# Mutating a minibinder against a KfrB domain-containing protein

The target is a KfrB domain-containing protein from Azohydromonas lata.

Target sequence: MRKRLIVMNGHRVLQAEQESEWVNERVEKANGLAPGLYDLFDARPADRIAPTDGVLLMLEDGLVYQQTQAGLVSHELAKFAETPSFGVDGTITYSAEGRAAFQIRNTAPSPAPRKKRR

Starting binder sequence: SDDDDREIRELIRELEELLAQFRDLGDERAAELAEFAIRYYRAYLNGDEGSEYFRALRDWSPEEVKEELRADLPYLRELAEEDRARRAARRRQ

Every structure and every effect on binding described here is a computational prediction, not a measurement.

## Helix 2 and the target surface around Met8

The first mutant carries A37N in binder helix 2, where Ala37 only grazes target Met8 and Asn9. It is predicted to bind more weakly. Asn37 rests against Met8 and hydrogen-bonds to Asn9, and binder Tyr40 gains a hydrogen bond to target His11. These bonds may not repay the cost of fitting a larger side chain here.

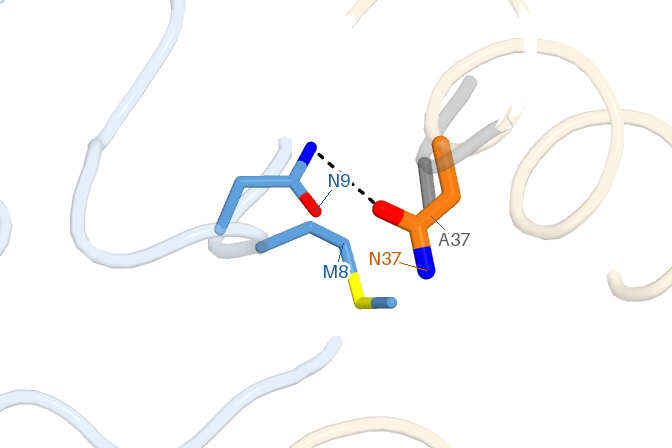
A37N beside target Met8 and Asn9, with the old side chain in gray, the new one in orange and target residues in blue. Only one of the repeated predictions is pictured each time, with dashes for its possible hydrogen bonds; a bond that most other predictions lack is treated as absent in the text.

F36V replaces a helix 2 ring that lies across target Ile6, Met8 and Val13. The modelled interaction gets weaker. Val36 reaches only Ile6, and binder Leu33 and Trp60 also lose contacts. Valine is probably too short to cover this hydrophobic patch.

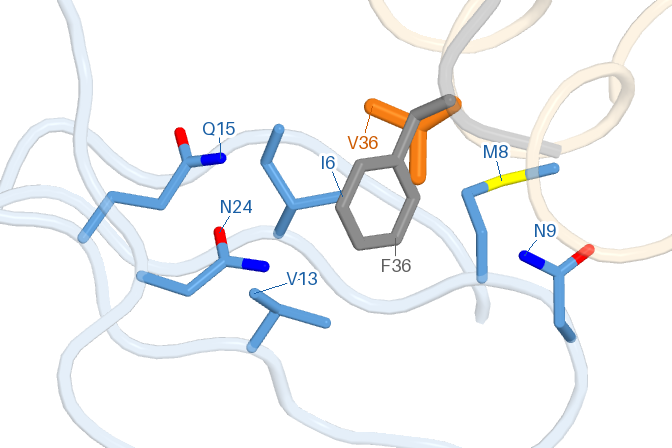
F36V with target Ile6, Met8 and Val13.

L33Y and F36L together alter Leu33, which touches target Ile6, Met8 and Leu37, and the neighboring Phe36. The pair is predicted to be strongly deleterious. No reliable bound arrangement emerges, so contacts cannot explain the result, and neither mutation can be singled out.

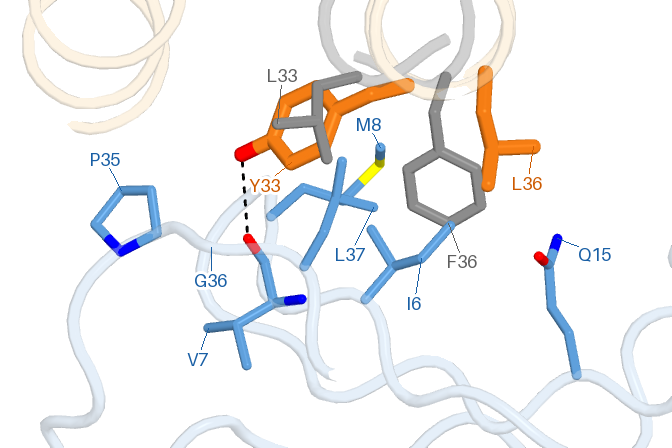
L33Y and F36L near target Ile6, Met8 and Leu37.

Further along helix 2, Y40F removes the hydroxyl from Tyr40, which leans on target Asn9. The mutation is predicted to be neutral and is not kept. Phe40 touches target Asn9 and His11, while binder Ala56 loses its backbone hydrogen bond to His11 and binder Leu33 leaves target Ile6. Gains and losses may roughly cancel.

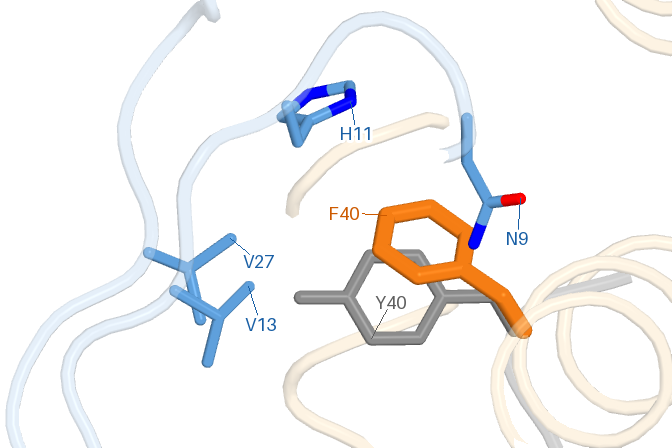
Y40F with target Asn9 and His11.

A37V puts a branched side chain where alanine lightly brushes target Met8 and Asn9. It is predicted to impair binding. Val37 presses on Met8, and contacts shift elsewhere, including loss of the bond from binder Ala56 to target His11. Since polar and nonpolar replacements both fare poorly, size is the likely problem.

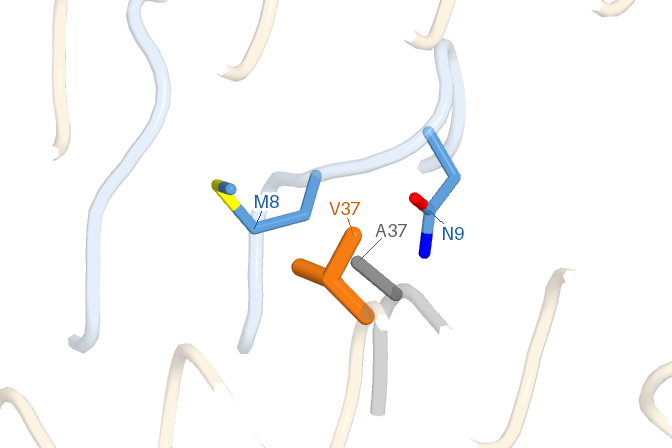
A37V next to target Met8 and Asn9.

F36Y adds a hydroxyl to the ring covering target Ile6, Met8 and Val13. This mutant is predicted to bind more weakly. Tyr36 hydrogen-bonds to target Asn24, but both it and binder Leu76 lose contact with Met8. Accommodating the hydroxyl may draw the ring off the methionine.

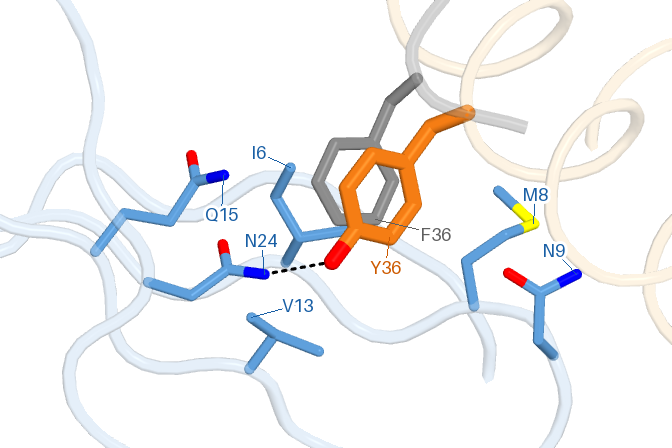
F36Y among target Ile6, Met8, Val13 and Asn24.

## Helices 2 and 3 against the target strands

The next mutant combines L33Q with E52L. Leu33 contacts target Ile6, Met8 and Leu37, while Glu52, in helix 3, hydrogen-bonds to target Asn24. The pair is predicted to improve binding, and both mutations enter the parent sequence.

Gln33 keeps Ile6 and Leu37, Leu52 settles on target Val27, and the backbone of binder Ala37 gains a hydrogen bond to target Asn9. Binder Glu68 also pairs with target Arg114. A nonpolar neighbor may suit Val27, but neither mutation is tested alone.

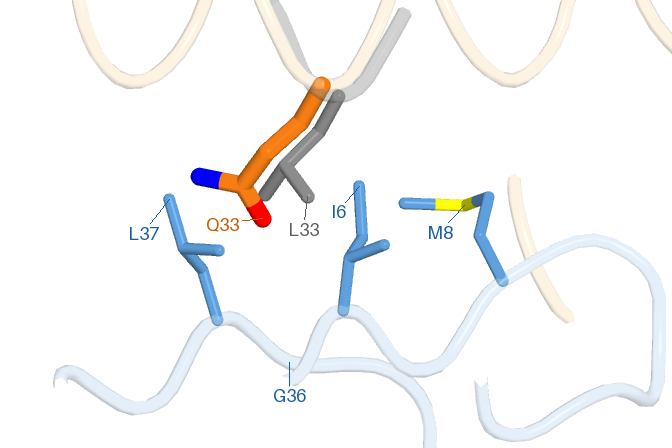
L33Q with target Ile6, Met8 and Leu37.

On this new parent sequence, F36V again removes the ring over target Ile6, Met8 and Val13. The modelled interaction gets much weaker. Val36 retains only Ile6, binder Gln33 loses that same residue, and binder Arg29 loses its hydrogen bond to the backbone of target Leu37. The ring appears to help seat the surrounding helix.

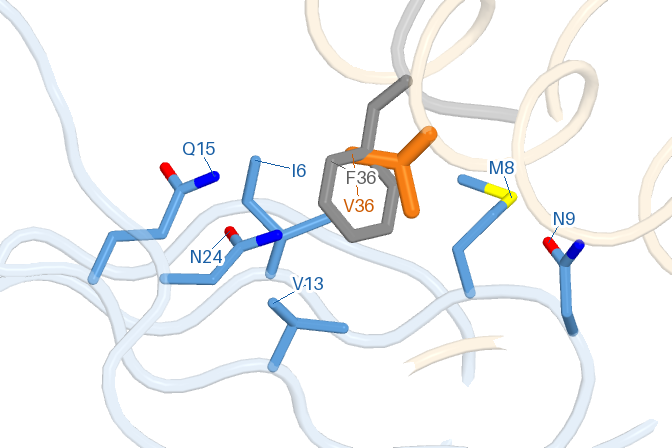
F36V facing target Ile6, Met8 and Val13.

Y40F also recurs, with Tyr40 now touching target Asn9 and His11. Here it is predicted to be deleterious. Phe40 keeps those neighbors, but the recently gained links from binder Ala37 to target Asn9 and from binder Glu68 to target Arg114 disappear. The effect seems indirect and dependent on the surrounding sequence.

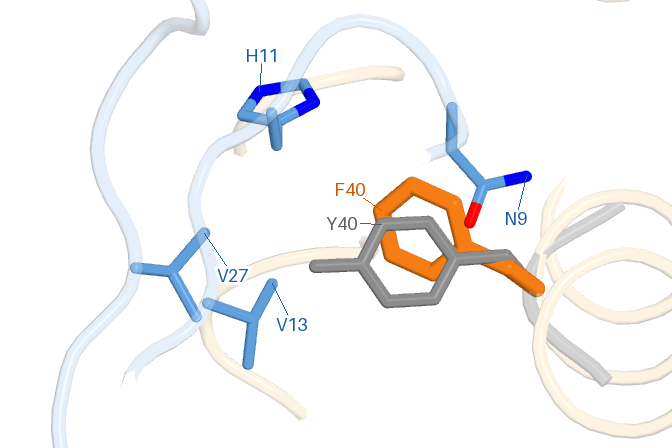
Y40F near target Asn9, His11, Val13 and Val27.

## Helix 4, the Asn9 loop and the adjoining patch

In binder helix 4, E68Q neutralizes Glu68, which lies against target Asn9 and Gly10 and forms salt bridges with target Arg114 and Arg117. The mutation is predicted to weaken binding. Gln68 stays on the loop but loses the arginines, so it may pay for burying a polar group without any return from charge pairing.

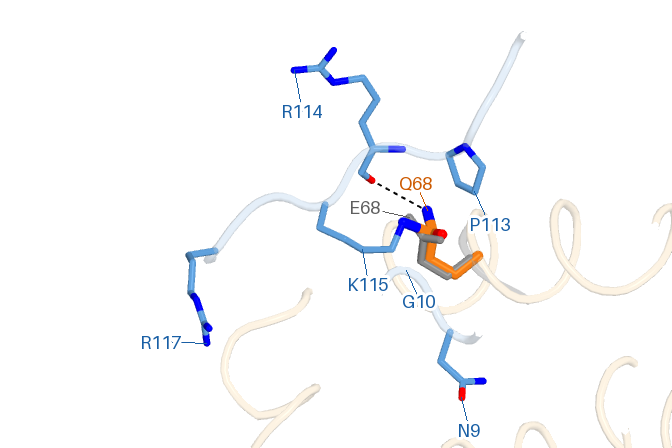
E68Q with target Asn9, Gly10, Arg114 and Arg117.

F36V next comes with L76S, changing both the ring on the target's hydrophobic patch and a helix 4 leucine that skims target Met8. The mutant is predicted to bind far more weakly. It cannot be placed on the target with confidence. F36V alone already carries a large predicted penalty, so the part played by Ser76 is unclear.

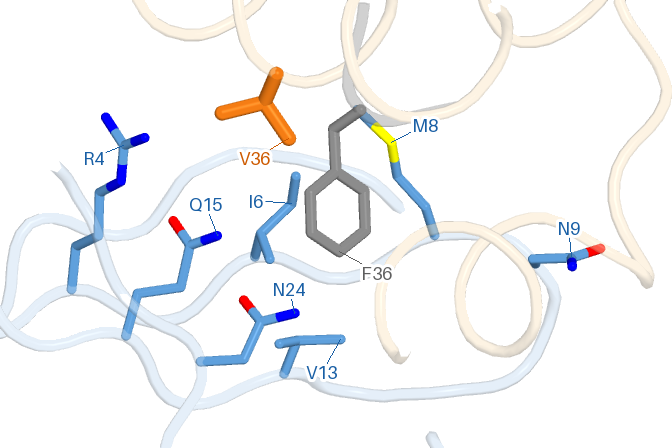
F36V beside target Ile6, Met8 and Val13.

L57M and D72E alter Leu57 in helix 3, which touches target His11, and Asp72 in helix 4, which touches target Met8 and hydrogen-bonds to the backbone of target Asn9. Together they are predicted to impair binding. Glu72 preserves the aspartate's contacts, but Met57 hardly reaches His11, and binder Glu68 loses target Asn9 and Arg114. Looser packing or displacement by the longer acid could be responsible.

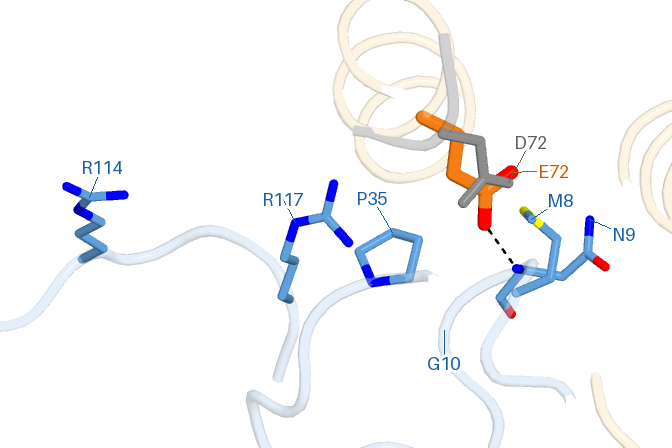
D72E with target Met8, Asn9 and Gly10.

F36I offers target Ile6, Met8 and Val13 an aliphatic side chain in place of the ring. The modelled interaction weakens. Ile36 makes only glancing contacts, and binder Arg29 loses its hydrogen bond to target Leu37. Hydrophobicity alone seems insufficient without the reach and flat face of phenylalanine.

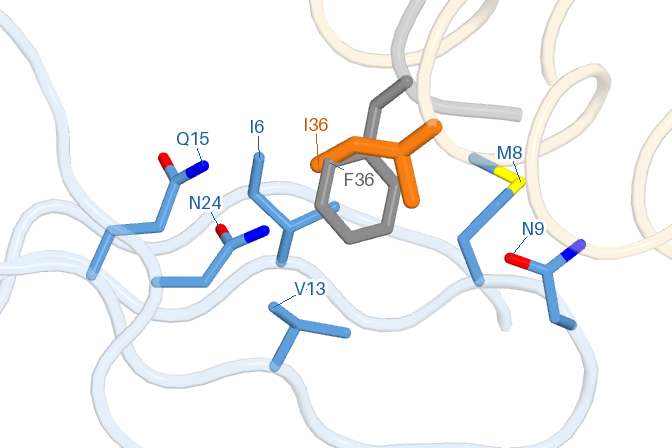
F36I near target Ile6, Met8 and Val13.

## The target edge from Pro35 to Asp39

R29T changes a helix 2 arginine that lies on target Leu37, hydrogen-bonds to its backbone and forms a salt bridge with target Asp39. It is predicted to be strongly deleterious. Thr29 still touches Leu37 but makes neither polar interaction, probably because it is short and uncharged.

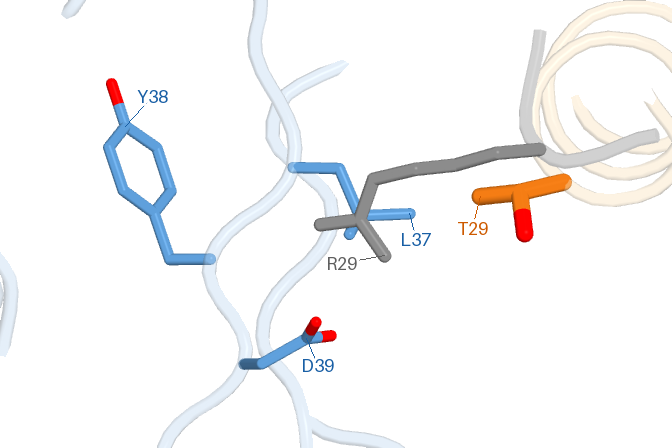
R29T with target Leu37, Tyr38 and Asp39.

D72L and Y75T both fall in helix 4. Asp72 bonds to the backbone of target Asn9, and Tyr75 covers target Met8, Pro35 and Gly36. The combination is predicted to weaken binding greatly. No trustworthy complex is obtained. Losing a hydrogen-bond acceptor, a broad ring or both could account for this.

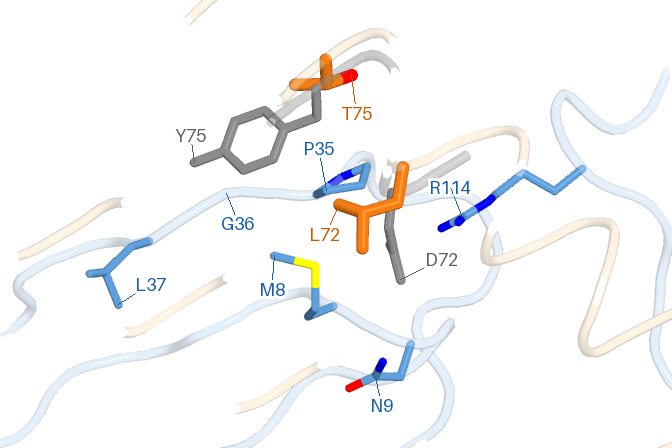
Y75T and D72L, laid onto the earlier design's pose, near target Met8, Asn9, Pro35 and Gly36.

R29Q substitutes a neutral amide for the arginine that engages target Leu37 and Asp39. This mutant is predicted to bind much more weakly. Like threonine, Gln29 touches Leu37 without the backbone hydrogen bond or the salt bridge, suggesting that arginine's charged tip is what matters.

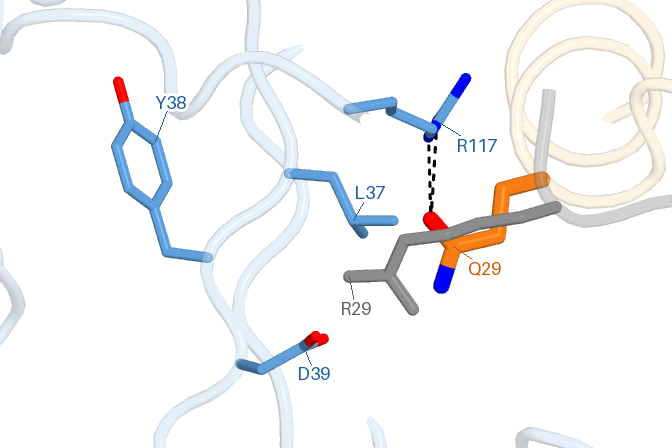
R29Q beside target Leu37 and Asp39.

## Around target Asn9 and Val27

E68A trims the helix 4 glutamate that contacts target Asn9 and Gly10 and pairs with target Arg114 and Arg117. The modelled interaction gets stronger, and Ala68 joins the parent sequence. It touches only Asn9, so no added contact explains the gain. Alanine may spare the loop a bulky polar neighbor, a cost that glutamate partly offsets with salt bridges and glutamine does not.

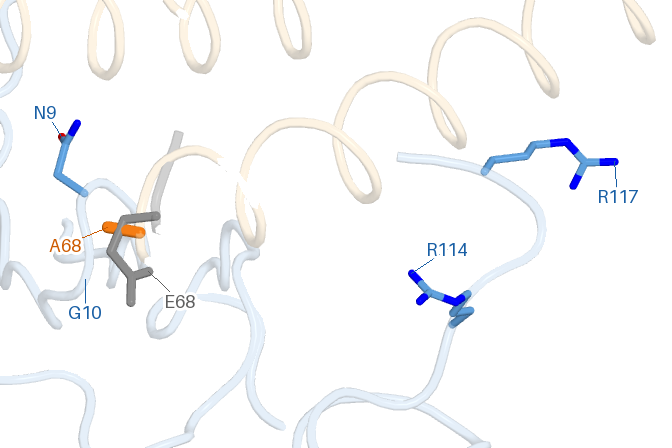
E68A with target Asn9, Gly10, Arg114 and Arg117.

Q33S and Y53F change Gln33, now resting on target Leu37, and Tyr53 in helix 3, which touches target Val27. The pair is predicted to be deleterious. Phe53 adds contacts with target Asn9, His11 and Val13, but Ser33 scarcely reaches the target, and binder Ala37 loses target Met8. Poorer packing along helix 2 may outweigh the gains, though the two effects cannot be separated.

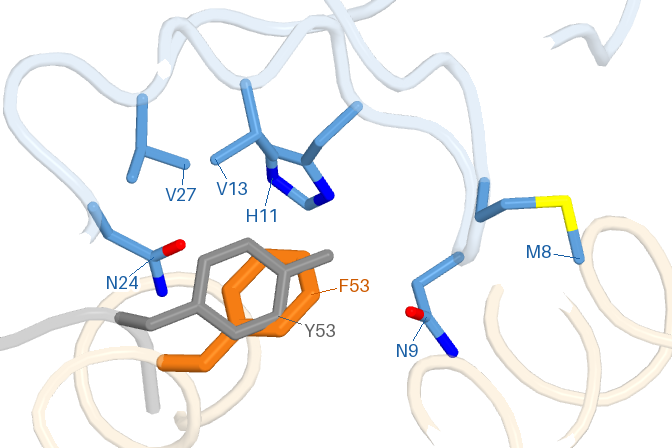
Y53F among target Asn9, His11, Val13 and Val27.

Y40A comes with E78H. In this parent sequence Tyr40 hydrogen-bonds to target Asn24, while Glu78 in helix 4 has no lasting contact with the target. Predicted binding is essentially unchanged, and neither mutation is kept. Ala40 touches target Asn9, binder Tyr41 gains a hydrogen bond to it, and His78 finds no stable partner. Binder Gln33 regains target Ile6, while binder Arg29 nears the like-charged target Arg4. These shifts may balance out.

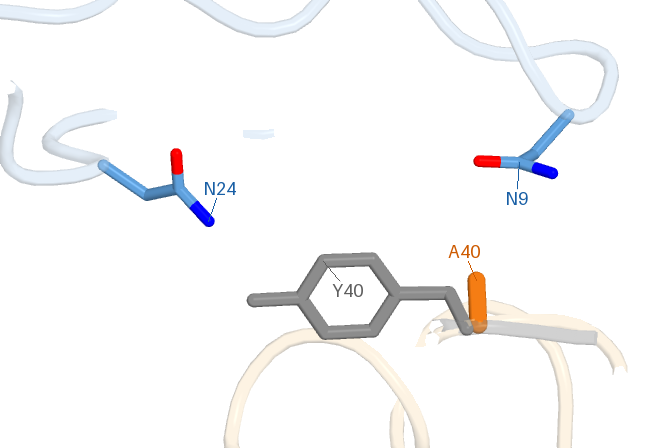
Y40A with target Asn9 and Asn24.

## The interface as a whole

The best design carries L33Q, E52L and E68A. It is predicted to bind far more tightly than the starting binder, and its interface is modelled with confidence. Leu52 has no steady contact in this model, where binder Tyr53 covers target Val27, so its contribution remains uncertain.

Final binder sequence: SDDDDREIRELIRELEELLAQFRDLGDERAAEQAEFAIRYYRAYLNGDEGSLYFRALRDWSPEEVKEALRADLPYLRELAEEDRARRAARRRQ

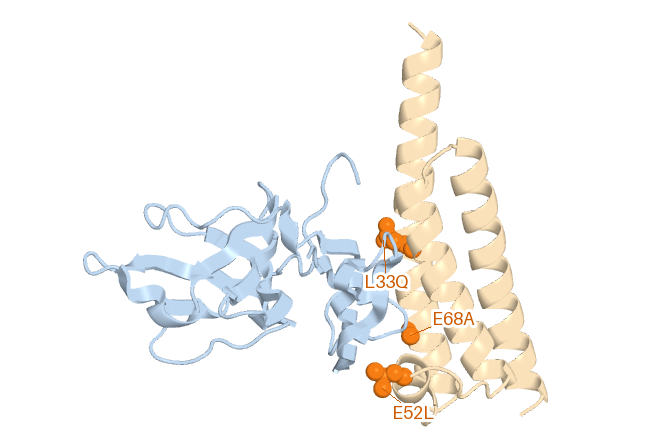
The final complex, with the target in pale blue, the binder in pale orange and side chains that differ from the start as orange spheres.

The predictions most clearly favor two anchors on binder helix 2: phenylalanine at 36, spanning target Ile6, Met8 and Val13, and arginine at 29, engaging target Asp39 and the Leu37 backbone. Beside target Asn9, they favor the small side chain of alanine at binder positions 37 and 68.

Paired mutations give less direct support for Gln33 with Leu52, and for keeping binder Leu57 on target His11, Asp72 on the target Asn9 backbone, and Tyr75 over target Met8, Pro35 and Gly36. Binder position 40 looks more tolerant, depending on context.

The predictions disfavor aliphatic or hydroxyl-bearing replacements at binder position 36, shorter neutral residues at 29, added bulk at 37 and glutamine at 68. They favor a close fit around target Met8 and Asn9 over simply accumulating hydrogen bonds and salt bridges.